The target is translation initiation factor IF-1 from Ruegeria pomeroyi.

Target sequence: MAKEDTLEFPGVVKELLPNATFRVELENGHEIIAHTAGKMRKNRIRVLAGDKVQVEMTPYDLTKGRINYRFK

Starting nanobody, numbered sequentially along its chain: QVQLVETGGGLVQPGGSLRLSCTASGFTLNDYFMYWVRQAPGKGLEWLSGILPGSDLTSYARSVKGRFTISRDNAKNTLYLQMNSLQPDDTAVYFCVKIDLETGSLLRGSYWGQGTQVTVSS

In silico complex, binder last:
């Protein structure tokens, strides 16, 4: 089963928001509201302000995204 | 006024290459997310690639990754799509799309060029 195509970019977590959402800023200053991926929540990976993350967005809505993983 | 003009389409044999250009006027390309999108005959729209404004970071649909390259020449205000290893399934009208910053949407508020036809056939 093919996965839907997405834009994937690195970003920095700027702010923690309610309901396990995060404000993430891309290198050009574009901001999105993102949730952590289910795999990260299942493994209880903690995301903090200042963390470098990889996000994915649908081409149809660049205001929202998913944090796929945190860079070390 | 905003205008996007795609050029460089044409007929090419399987395995061939083409370079599409999209010249913008009325706005600065580097300030906006820009996409390449295609529509094959009788099919829906397929997003192919995007480039981050103010950056060289790019993303690709899996169907074209490794074969197609999006790029931008800010001095010429022109977006490019280099297409290599073309196959008959790549036959489509190819569009350059400016994404509205407020909606972030391909469909709402986006601006599309007229498209350029690419035909891959023996």
């Amino acid at each position: 089963m093919a996965k839907e195509d997405t834009l994937e970019f690195p970003g920095v977590v700027k702010e923690l928001l309610p309901n396990a959402t995060f404000r993430v800023e891309l290198e050009n200053g574009h901001e999105i509201i993102a949730h952590t991926a289910g795999k990260m929540r299942k493994n209880r990976i903690r995301v903090l302000a200042g963390d470098k993350v990889q996000v994915e967005m649908t081409p149809y809505d660049l205001t929202k995204g998913r944090i796929n993983y945190r860079f070390k | 006024q905003v205008q996007l003009v795609e050029t460089g389409g044409g007929l090419v044999q399987p395995g061939g290459s083409l370079r599409l250009s999209c010249t913008a006027s009325g706005f600065t390309l580097n300030d906006y997310f820009m996409y390449w999108v295609r529509q094959a005959p009788g099919k829906g729209l397929e997003w192919l690639s995007g480039i981050l404004p103010g950056s060289d970071l790019t993303s690709y649909a899996r169907s074209v990754k490794g074969r197609f390259t999006i790029s931008r020449d800010n001095a010429k205000n022109t977006l490019y799509l280099q297409m290599n290893s073309l196959q008959p399934d790549d036959t489509a009208v190819y569009f350059c799309v400016k994404i509205d910053l407020e909606t972030g949407s391909l469909l709402r508020g986006s601006y599309w060029g007229q498209g350029t036809q690419v035909t891959v056939s023996s």

Every structure and every effect on binding described here is computed rather than measured.

The first variant changes the nanobody's Tyr35 to Met in CDR1 and Thr58 to Met in CDR2. Tyr35 rests against target Leu7 and Pro59 and hydrogen-bonds to the backbone of that proline, while Thr58 only grazes target Phe9. Predicted binding is essentially unchanged, so the starting design remains the baseline. Met35 retains only the packing against Pro59, and Met58 stays peripheral. Contacts also shift elsewhere, with binder Leu101 reaching target His30 and Leu62, so gains may offset losses.

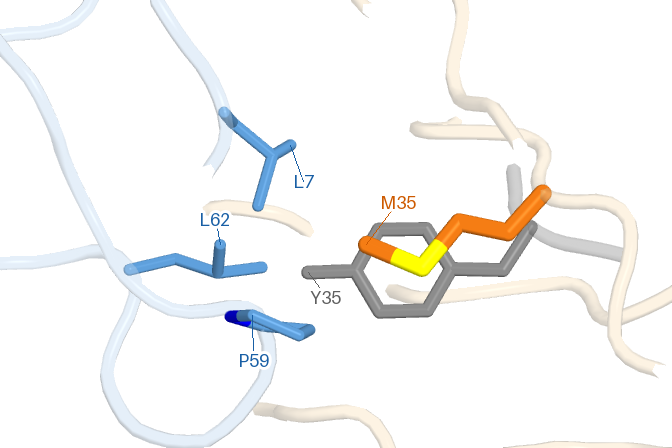
Tyr35 to Met near target Leu7, Pro59 and Leu62, with the old side chain in gray, the new one in orange and target residues in blue. Dashes in these pictures mark polar contacts in a single prediction; the text follows the consensus of the predictions, so the two can differ.

Next come Ser55 to Thr in CDR2 and Leu101 to Lys in CDR3. Ser55 touches and hydrogen-bonds to target Glu27, whereas Leu101 has no lasting target contact in the baseline. The pair is predicted to boost binding and becomes the new baseline. Thr55 gives up the hydrogen bond but lies against both Glu27 and Asn28 of the target, and binder Leu52 now reaches target Leu26. Threonine's extra methyl group may improve the fit, and lysine may suit an exposed position, but neither substitution is tested alone.

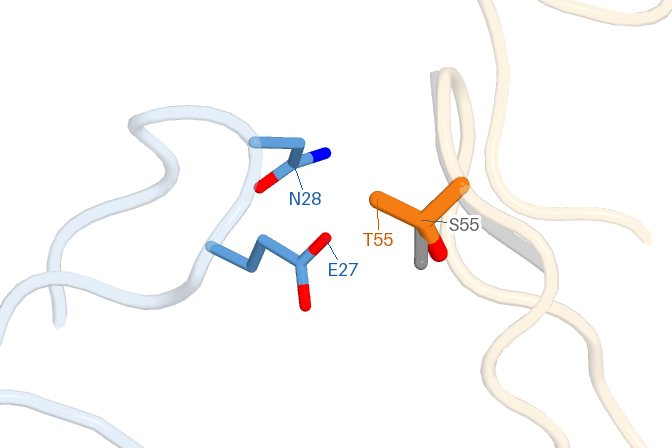
Ser55 to Thr beside target Glu27 and Asn28.

Leu52 to Phe alters a CDR2 residue nestled against target Phe9, Leu26 and Asn28. This substitution is predicted to diminish binding sharply, and the baseline stands. The nanobody can no longer be placed reliably on the target, so there are no new contacts to read. A rigid aromatic ring may simply be too large for the space that leucine fills.

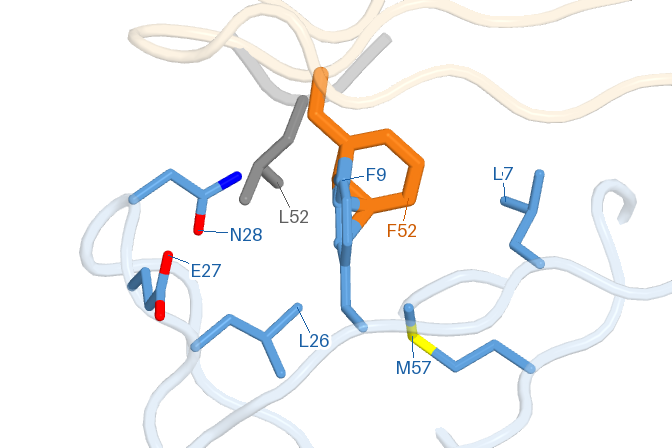
Leu52 to Phe among target residues including Phe9, Leu26 and Asn28.

Another variant combines Ser59 to Gly in CDR2 with Leu107 to Glu in CDR3. Binder Ser59 contacts target Leu7 and hydrogen-bonds to the backbone of target Glu8, and Leu107 leans on target Tyr60. Together they are predicted to destabilize the complex greatly, and neither is kept. Gly59 hardly reaches Leu7, Glu107 finds no steady partner, and binder Phe33, Trp47 and Leu52 all lose some packing. Removing the hydroxyl and replacing a nonpolar contact with a charge could both contribute.

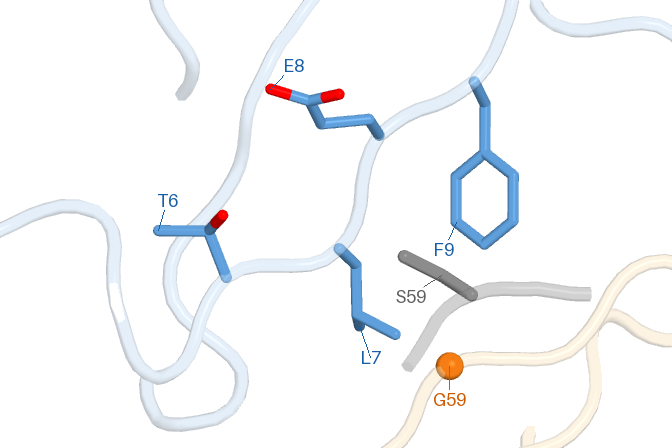
Ser59 to Gly alongside target Thr6, Leu7, Glu8 and Phe9.

Tyr35 to Val is paired with Leu57 to Val. Tyr35 engages target Leu7 and Pro59, while Leu57 in CDR2 covers target Phe9, Pro10 and Glu27. Predicted binding is greatly diminished, so the baseline is retained. No dependable model of the complex emerges. Valine may be too short at either site, although the first variant suggests that tyrosine itself is not indispensable at position 35.

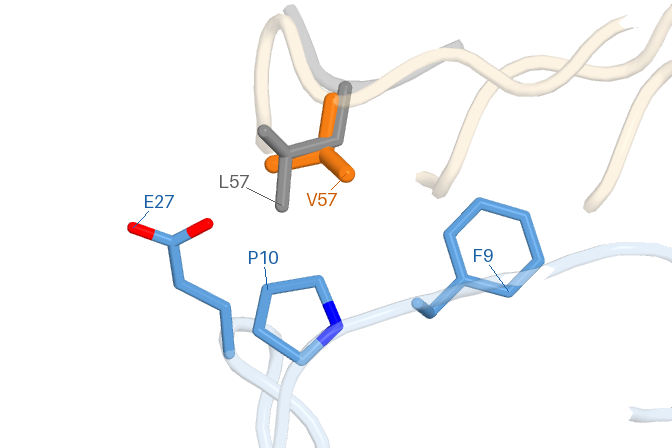
Leu57 to Val near target Phe9, Pro10 and Glu27.

The following variant makes Thr55 to Asn and Leu106 to Glu. Thr55 sits against target Glu27 and Asn28. Leu106, in CDR3, contacts target Tyr60 and shares a backbone hydrogen bond with target Pro59. The prediction is a strongly destabilized complex, and both substitutions are dropped. The binding arrangement becomes uncertain. A carboxylate is plausibly a poor replacement for leucine against an aromatic ring, but the asparagine may also be responsible.

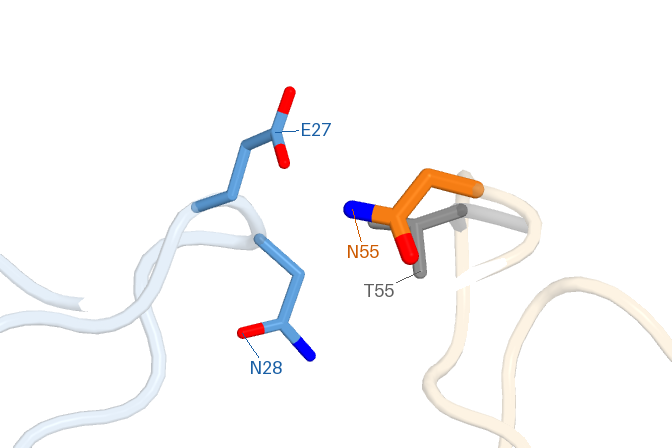
Thr55 to Asn beside target Glu27 and Asn28.

Leu52 to Tyr returns to the binder position facing target Phe9, Leu26 and Asn28. It is predicted to diminish binding severely and is not carried forward. As with phenylalanine, the complex cannot be modelled with confidence. Adding a hydroxyl does not rescue the ring, which supports the idea that space here is limited.

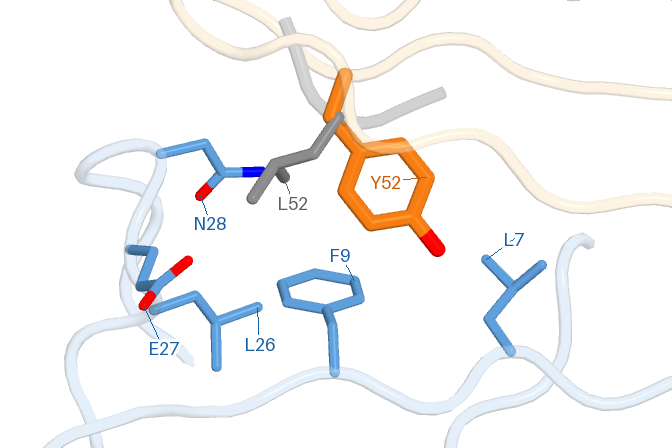
Leu52 to Tyr with target Leu7, Phe9, Leu26, Glu27 and Asn28.

In CDR1, Phe33 to Ile replaces a ring that contacts target Leu7, His30 and Leu62. The change is predicted to destabilize the complex substantially, so Phe33 stays. No trustworthy contacts are available for the variant. Since isoleucine is also hydrophobic, the site probably needs the reach or flat shape of the ring as well as its nonpolar character.

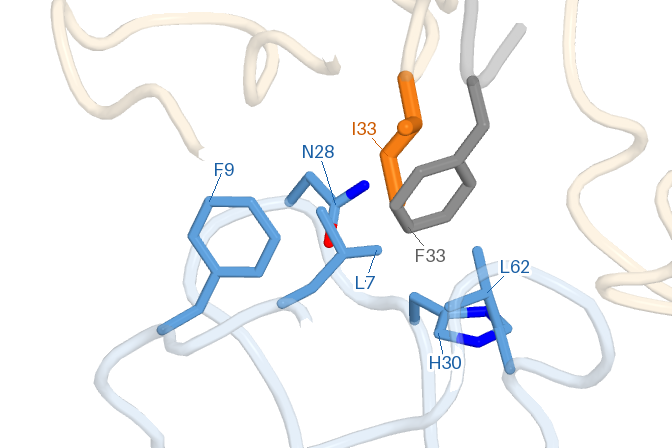
Phe33 to Ile among target residues including Leu7, His30 and Leu62.

Leu52 to Phe now appears with Ser105 to Met. Leu52 meets target Phe9, Leu26 and Asn28, and Ser105 in CDR3 hydrogen-bonds to the backbone of target Tyr60. Binding is predicted to be much diminished, leaving the baseline in place. The nanobody's position is again unresolved. Phe52 alone already causes a large predicted loss, so all we learn about Met105 is that it does not compensate.

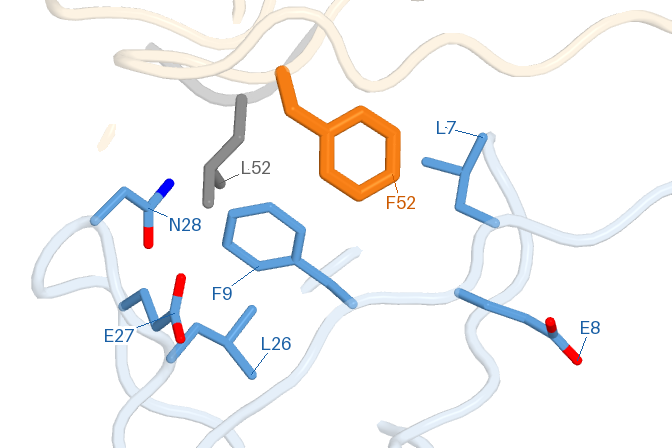
Leu52 to Phe near target residues including Phe9, Leu26 and Asn28.

Leu52 to Val shortens the same side chain that touches target Phe9, Leu26 and Asn28. This is predicted to destabilize the complex markedly, and leucine is retained. Val52 still meets Phe9 and Asn28 but falls short of Leu26. In addition, binder Phe33 and Tyr35 lose their packing with target Leu7, and binder Leu57 loses target Pro10. With both larger and smaller residues disfavored, leucine appears to supply a particular fit that also seats its neighbors.

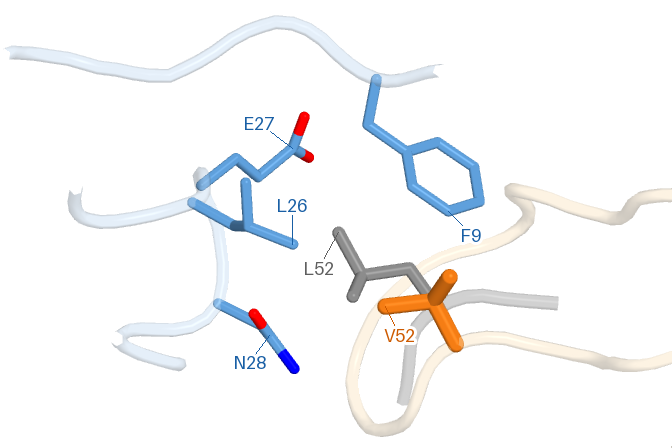
Leu52 to Val with target Phe9, Leu26, Glu27 and Asn28.

Within CDR3, Ile99 to Asp accompanies Leu106 to Ile. Ile99 lightly brushes target Leu62, while Leu106 lies against target Tyr60 and bonds through its backbone to target Pro59. The combination is predicted to diminish binding steeply and is set aside. It yields no well-defined complex. A charge near the nonpolar Leu62 could be costly, as could branching close to the bonded backbone at position 106, but these effects cannot be separated.

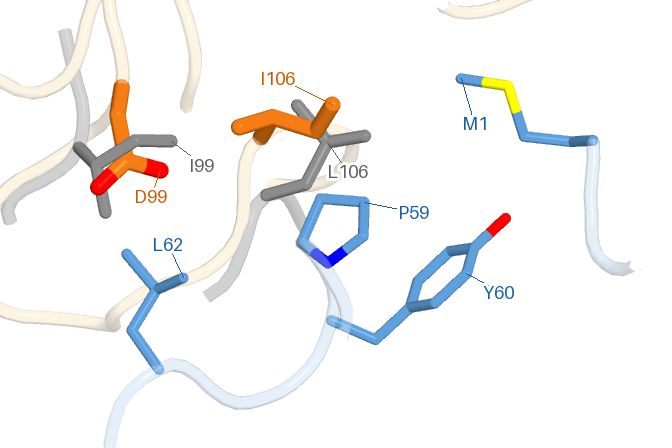
Leu106 to Ile and Ile99 to Asp with target Met1, Pro59, Tyr60 and Leu62.

Consider next Tyr35 to Leu with Leu57 to Phe. The tyrosine contacts target Leu7 and Pro59, and Leu57 spans target Phe9, Pro10 and Glu27. This variant is predicted to diminish binding, though less drastically than the valine pair, and the baseline holds. Phe57 keeps the same partners, but Leu35 only skims Leu7 and Pro59 and cannot make the tyrosine's hydrogen bond. Binder Phe33 trades target Leu7 for Phe9, while CDR3 gains some packing. The looser fit at position 35 is a plausible cause, although it is not isolated.

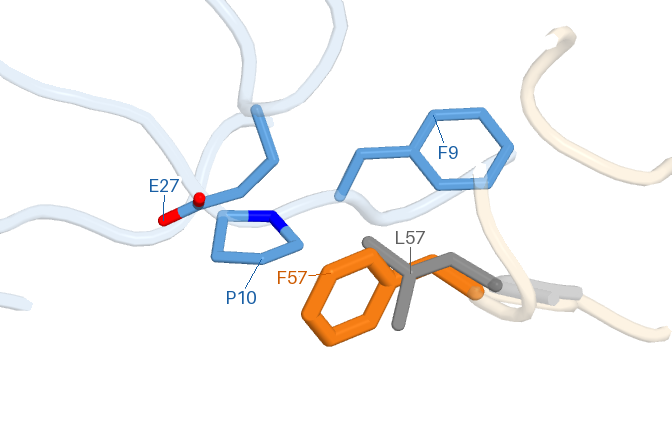
Leu57 to Phe near target Phe9, Pro10 and Glu27.

Phe33 to Asn puts a small amide where the binder's ring meets target Leu7, His30 and Leu62. The complex is predicted to be heavily destabilized, and the substitution is discarded. No reliable binding geometry is found. Taken with the isoleucine result, this suggests that the patch prefers a broad nonpolar surface.

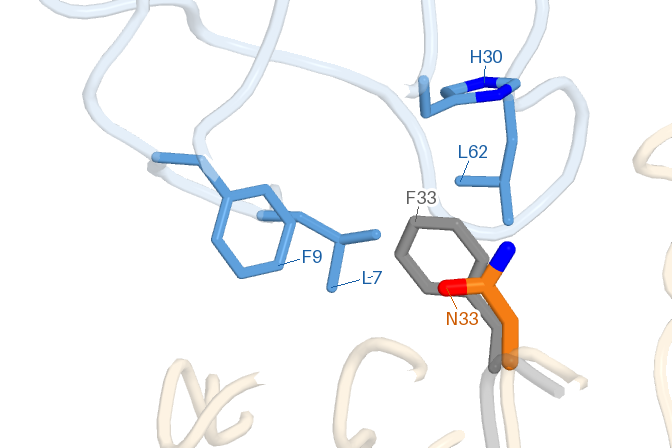
Phe33 to Asn with target Leu7, Phe9, His30 and Leu62.

Ser105 to Arg replaces the CDR3 serine that hydrogen-bonds to the backbone of target Tyr60. It is predicted to leave binding about the same, so the baseline keeps serine. Arg105 lies along target Asp61 and forms a salt bridge with it. Binder Ile99 also gains contact with target Leu62, and binder Leu106 adds a backbone hydrogen bond to Tyr60. These gains may be cancelled by the lost serine bond and the cost of desolvating and ordering a long, charged side chain.

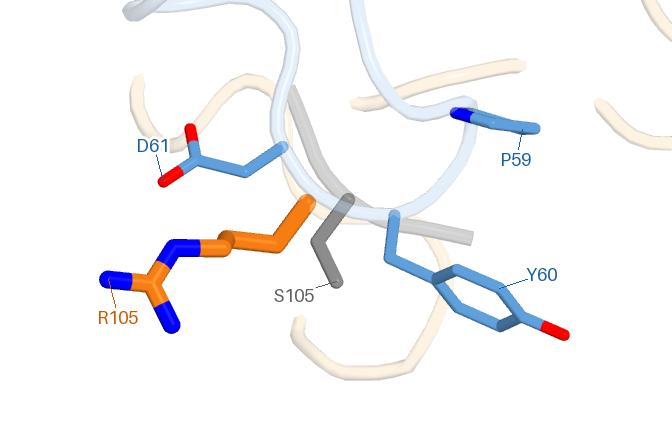
Ser105 to Arg beside target Pro59, Tyr60 and Asp61.

Ser59 to Tyr enlarges the binder residue that touches target Leu7 and bonds to the backbone of target Glu8. Greatly diminished binding is predicted, and serine stays. The model does not settle on a credible complex. A small hydroxyl-bearing residue probably suits this close approach to the target's strand, whereas tyrosine holds its hydroxyl much farther out.

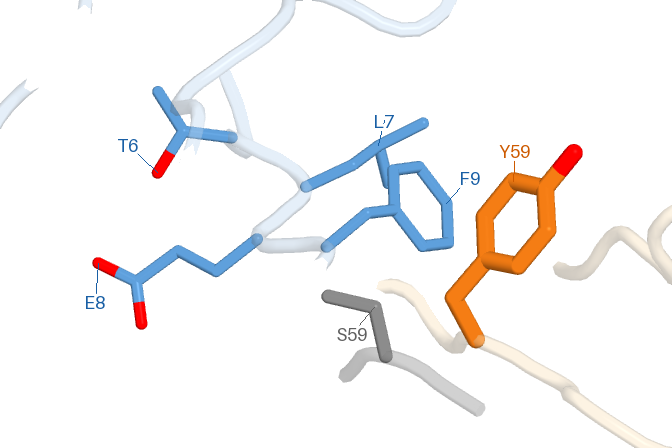
Ser59 to Tyr alongside target Thr6, Leu7, Glu8 and Phe9.

Phe33 to Tyr is tried together with Pro53 to Val. Phe33 contacts target Leu7, His30 and Leu62, and the backbone of Pro53 in CDR2 hydrogen-bonds to target Asn28. The pair is predicted to destabilize the complex severely and is not adopted. The resulting placement is too uncertain to interpret. Burying a new hydroxyl or losing proline's restraint on the loop could each account for the result.

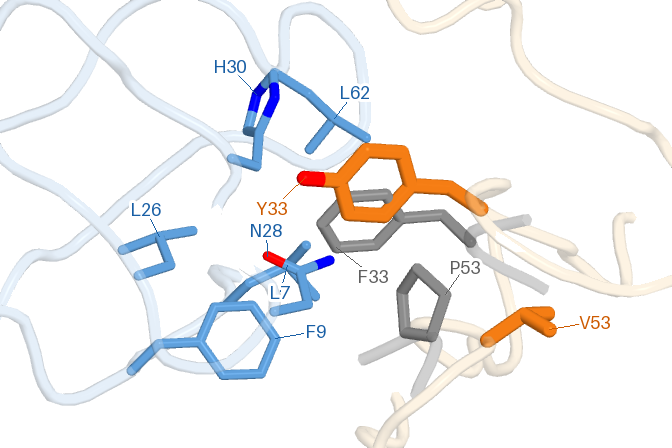
Phe33 to Tyr and Pro53 to Val among target residues including Leu7, Asn28, His30 and Leu62.

Thr55 to Ile and Ser59 to Tyr both alter CDR2. Thr55 contacts target Glu27 and Asn28, while Ser59 engages target Leu7 and the Glu8 backbone. They are predicted to diminish binding strongly, and the baseline is unchanged. Ile55 keeps only Asn28, and Tyr59 lies against target Leu7 and Phe9 without the hydrogen bond. Binder Phe33 and Tyr35 lose Leu7, and binder Trp47 exchanges target Thr6 for Tyr60. The bulky tyrosine may be displacing its neighbors, consistent with its effect alone.

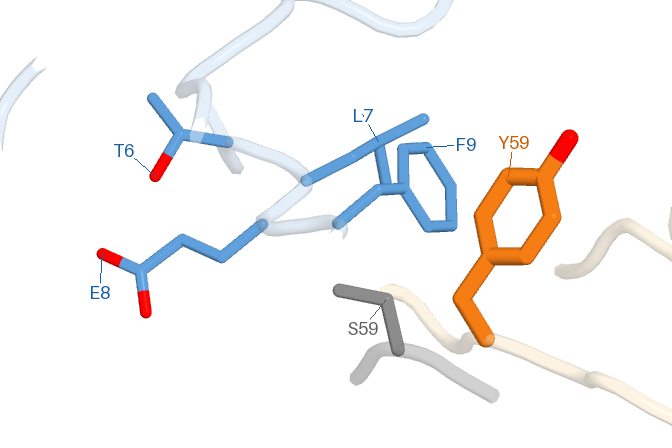
Ser59 to Tyr near target Thr6, Leu7, Glu8 and Phe9.

Gly104 to Leu adds a side chain to a CDR3 residue whose only contact is a backbone-to-backbone hydrogen bond with target Leu62. The substitution is predicted to stabilize the complex and joins the baseline. Leu104 preserves that bond and settles against target His30, Leu62 and Thr63. The likely benefit is that it covers additional surface, next to the patch occupied by binder Phe33, without disturbing existing contacts.

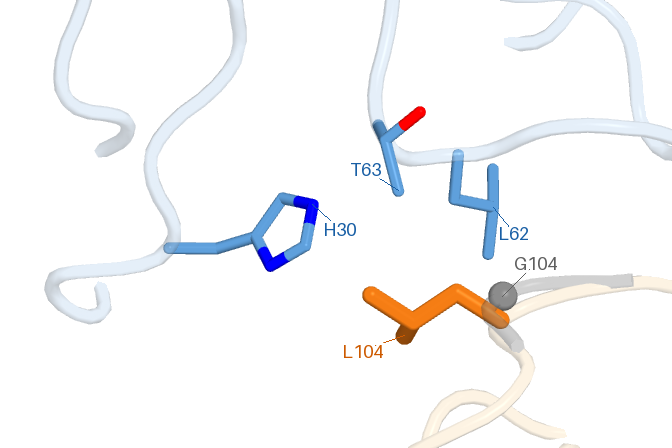
Gly104 to Leu with target His30, Leu62 and Thr63.

The best design overall carries Ser55 to Thr, Leu101 to Lys and Gly104 to Leu, which together are predicted to boost binding greatly over the starting nanobody.

Final sequence: QVQLVETGGGLVQPGGSLRLSCTASGFTLNDYFMYWVRQAPGKGLEWLSGILPGTDLTSYARSVKGRFTISRDNAKNTLYLQMNSLQPDDTAVYFCVKIDKETLSLLRGSYWGQGTQVTVSS

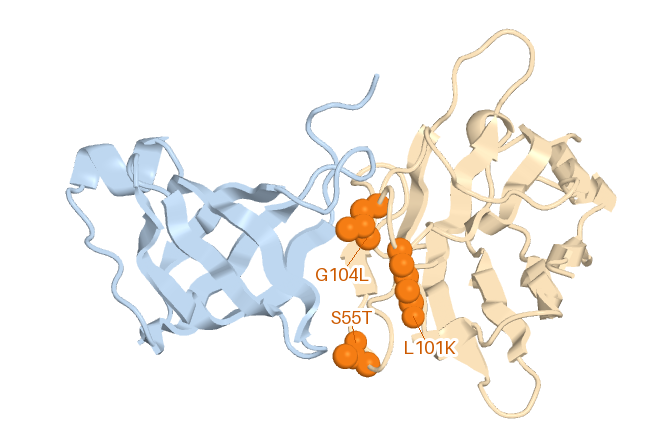
The whole final complex, with the target in pale blue, the binder in pale orange and the side chains that differ from the start as orange spheres.

Against this target, the predictions favor a close, largely nonpolar fit around target Leu7, Phe9, Leu26, His30 and Leu62, supported by hydrogen bonds to the target's backbone. Single substitutions give the clearest evidence at binder positions 33, 52 and 59. Position 33 favors phenylalanine over a branched or polar replacement. Position 52 favors leucine, with aromatic rings apparently too large and valine too short. Position 59 favors a small hydrogen-bonding residue, serine, against the strand at target Glu8.

The room for predicted improvement lies around that core. Leucine at binder position 104 adds packing while preserving a backbone bond, and Thr55 with Lys101 is favored as a pair. Position 105 accepts serine or arginine, with no net predicted gain from the salt bridge.

The best design also keeps binder Tyr35 against target Leu7 and Pro59, binder Leu57 over target Phe9 and Pro10, and binder Leu106 and Leu107 against target Tyr60, although these positions are varied only in pairs. In the nanobody framework, Trp47 contacts target Asp5 through Leu7 and Pro59, and Arg62 forms a salt bridge with Asp5; neither is tested by substitution. Above all, the predictions argue against resizing the core side chains or loosening the packing around target Leu7. More tentatively, they argue against acidic residues at binder positions 99, 106 and 107.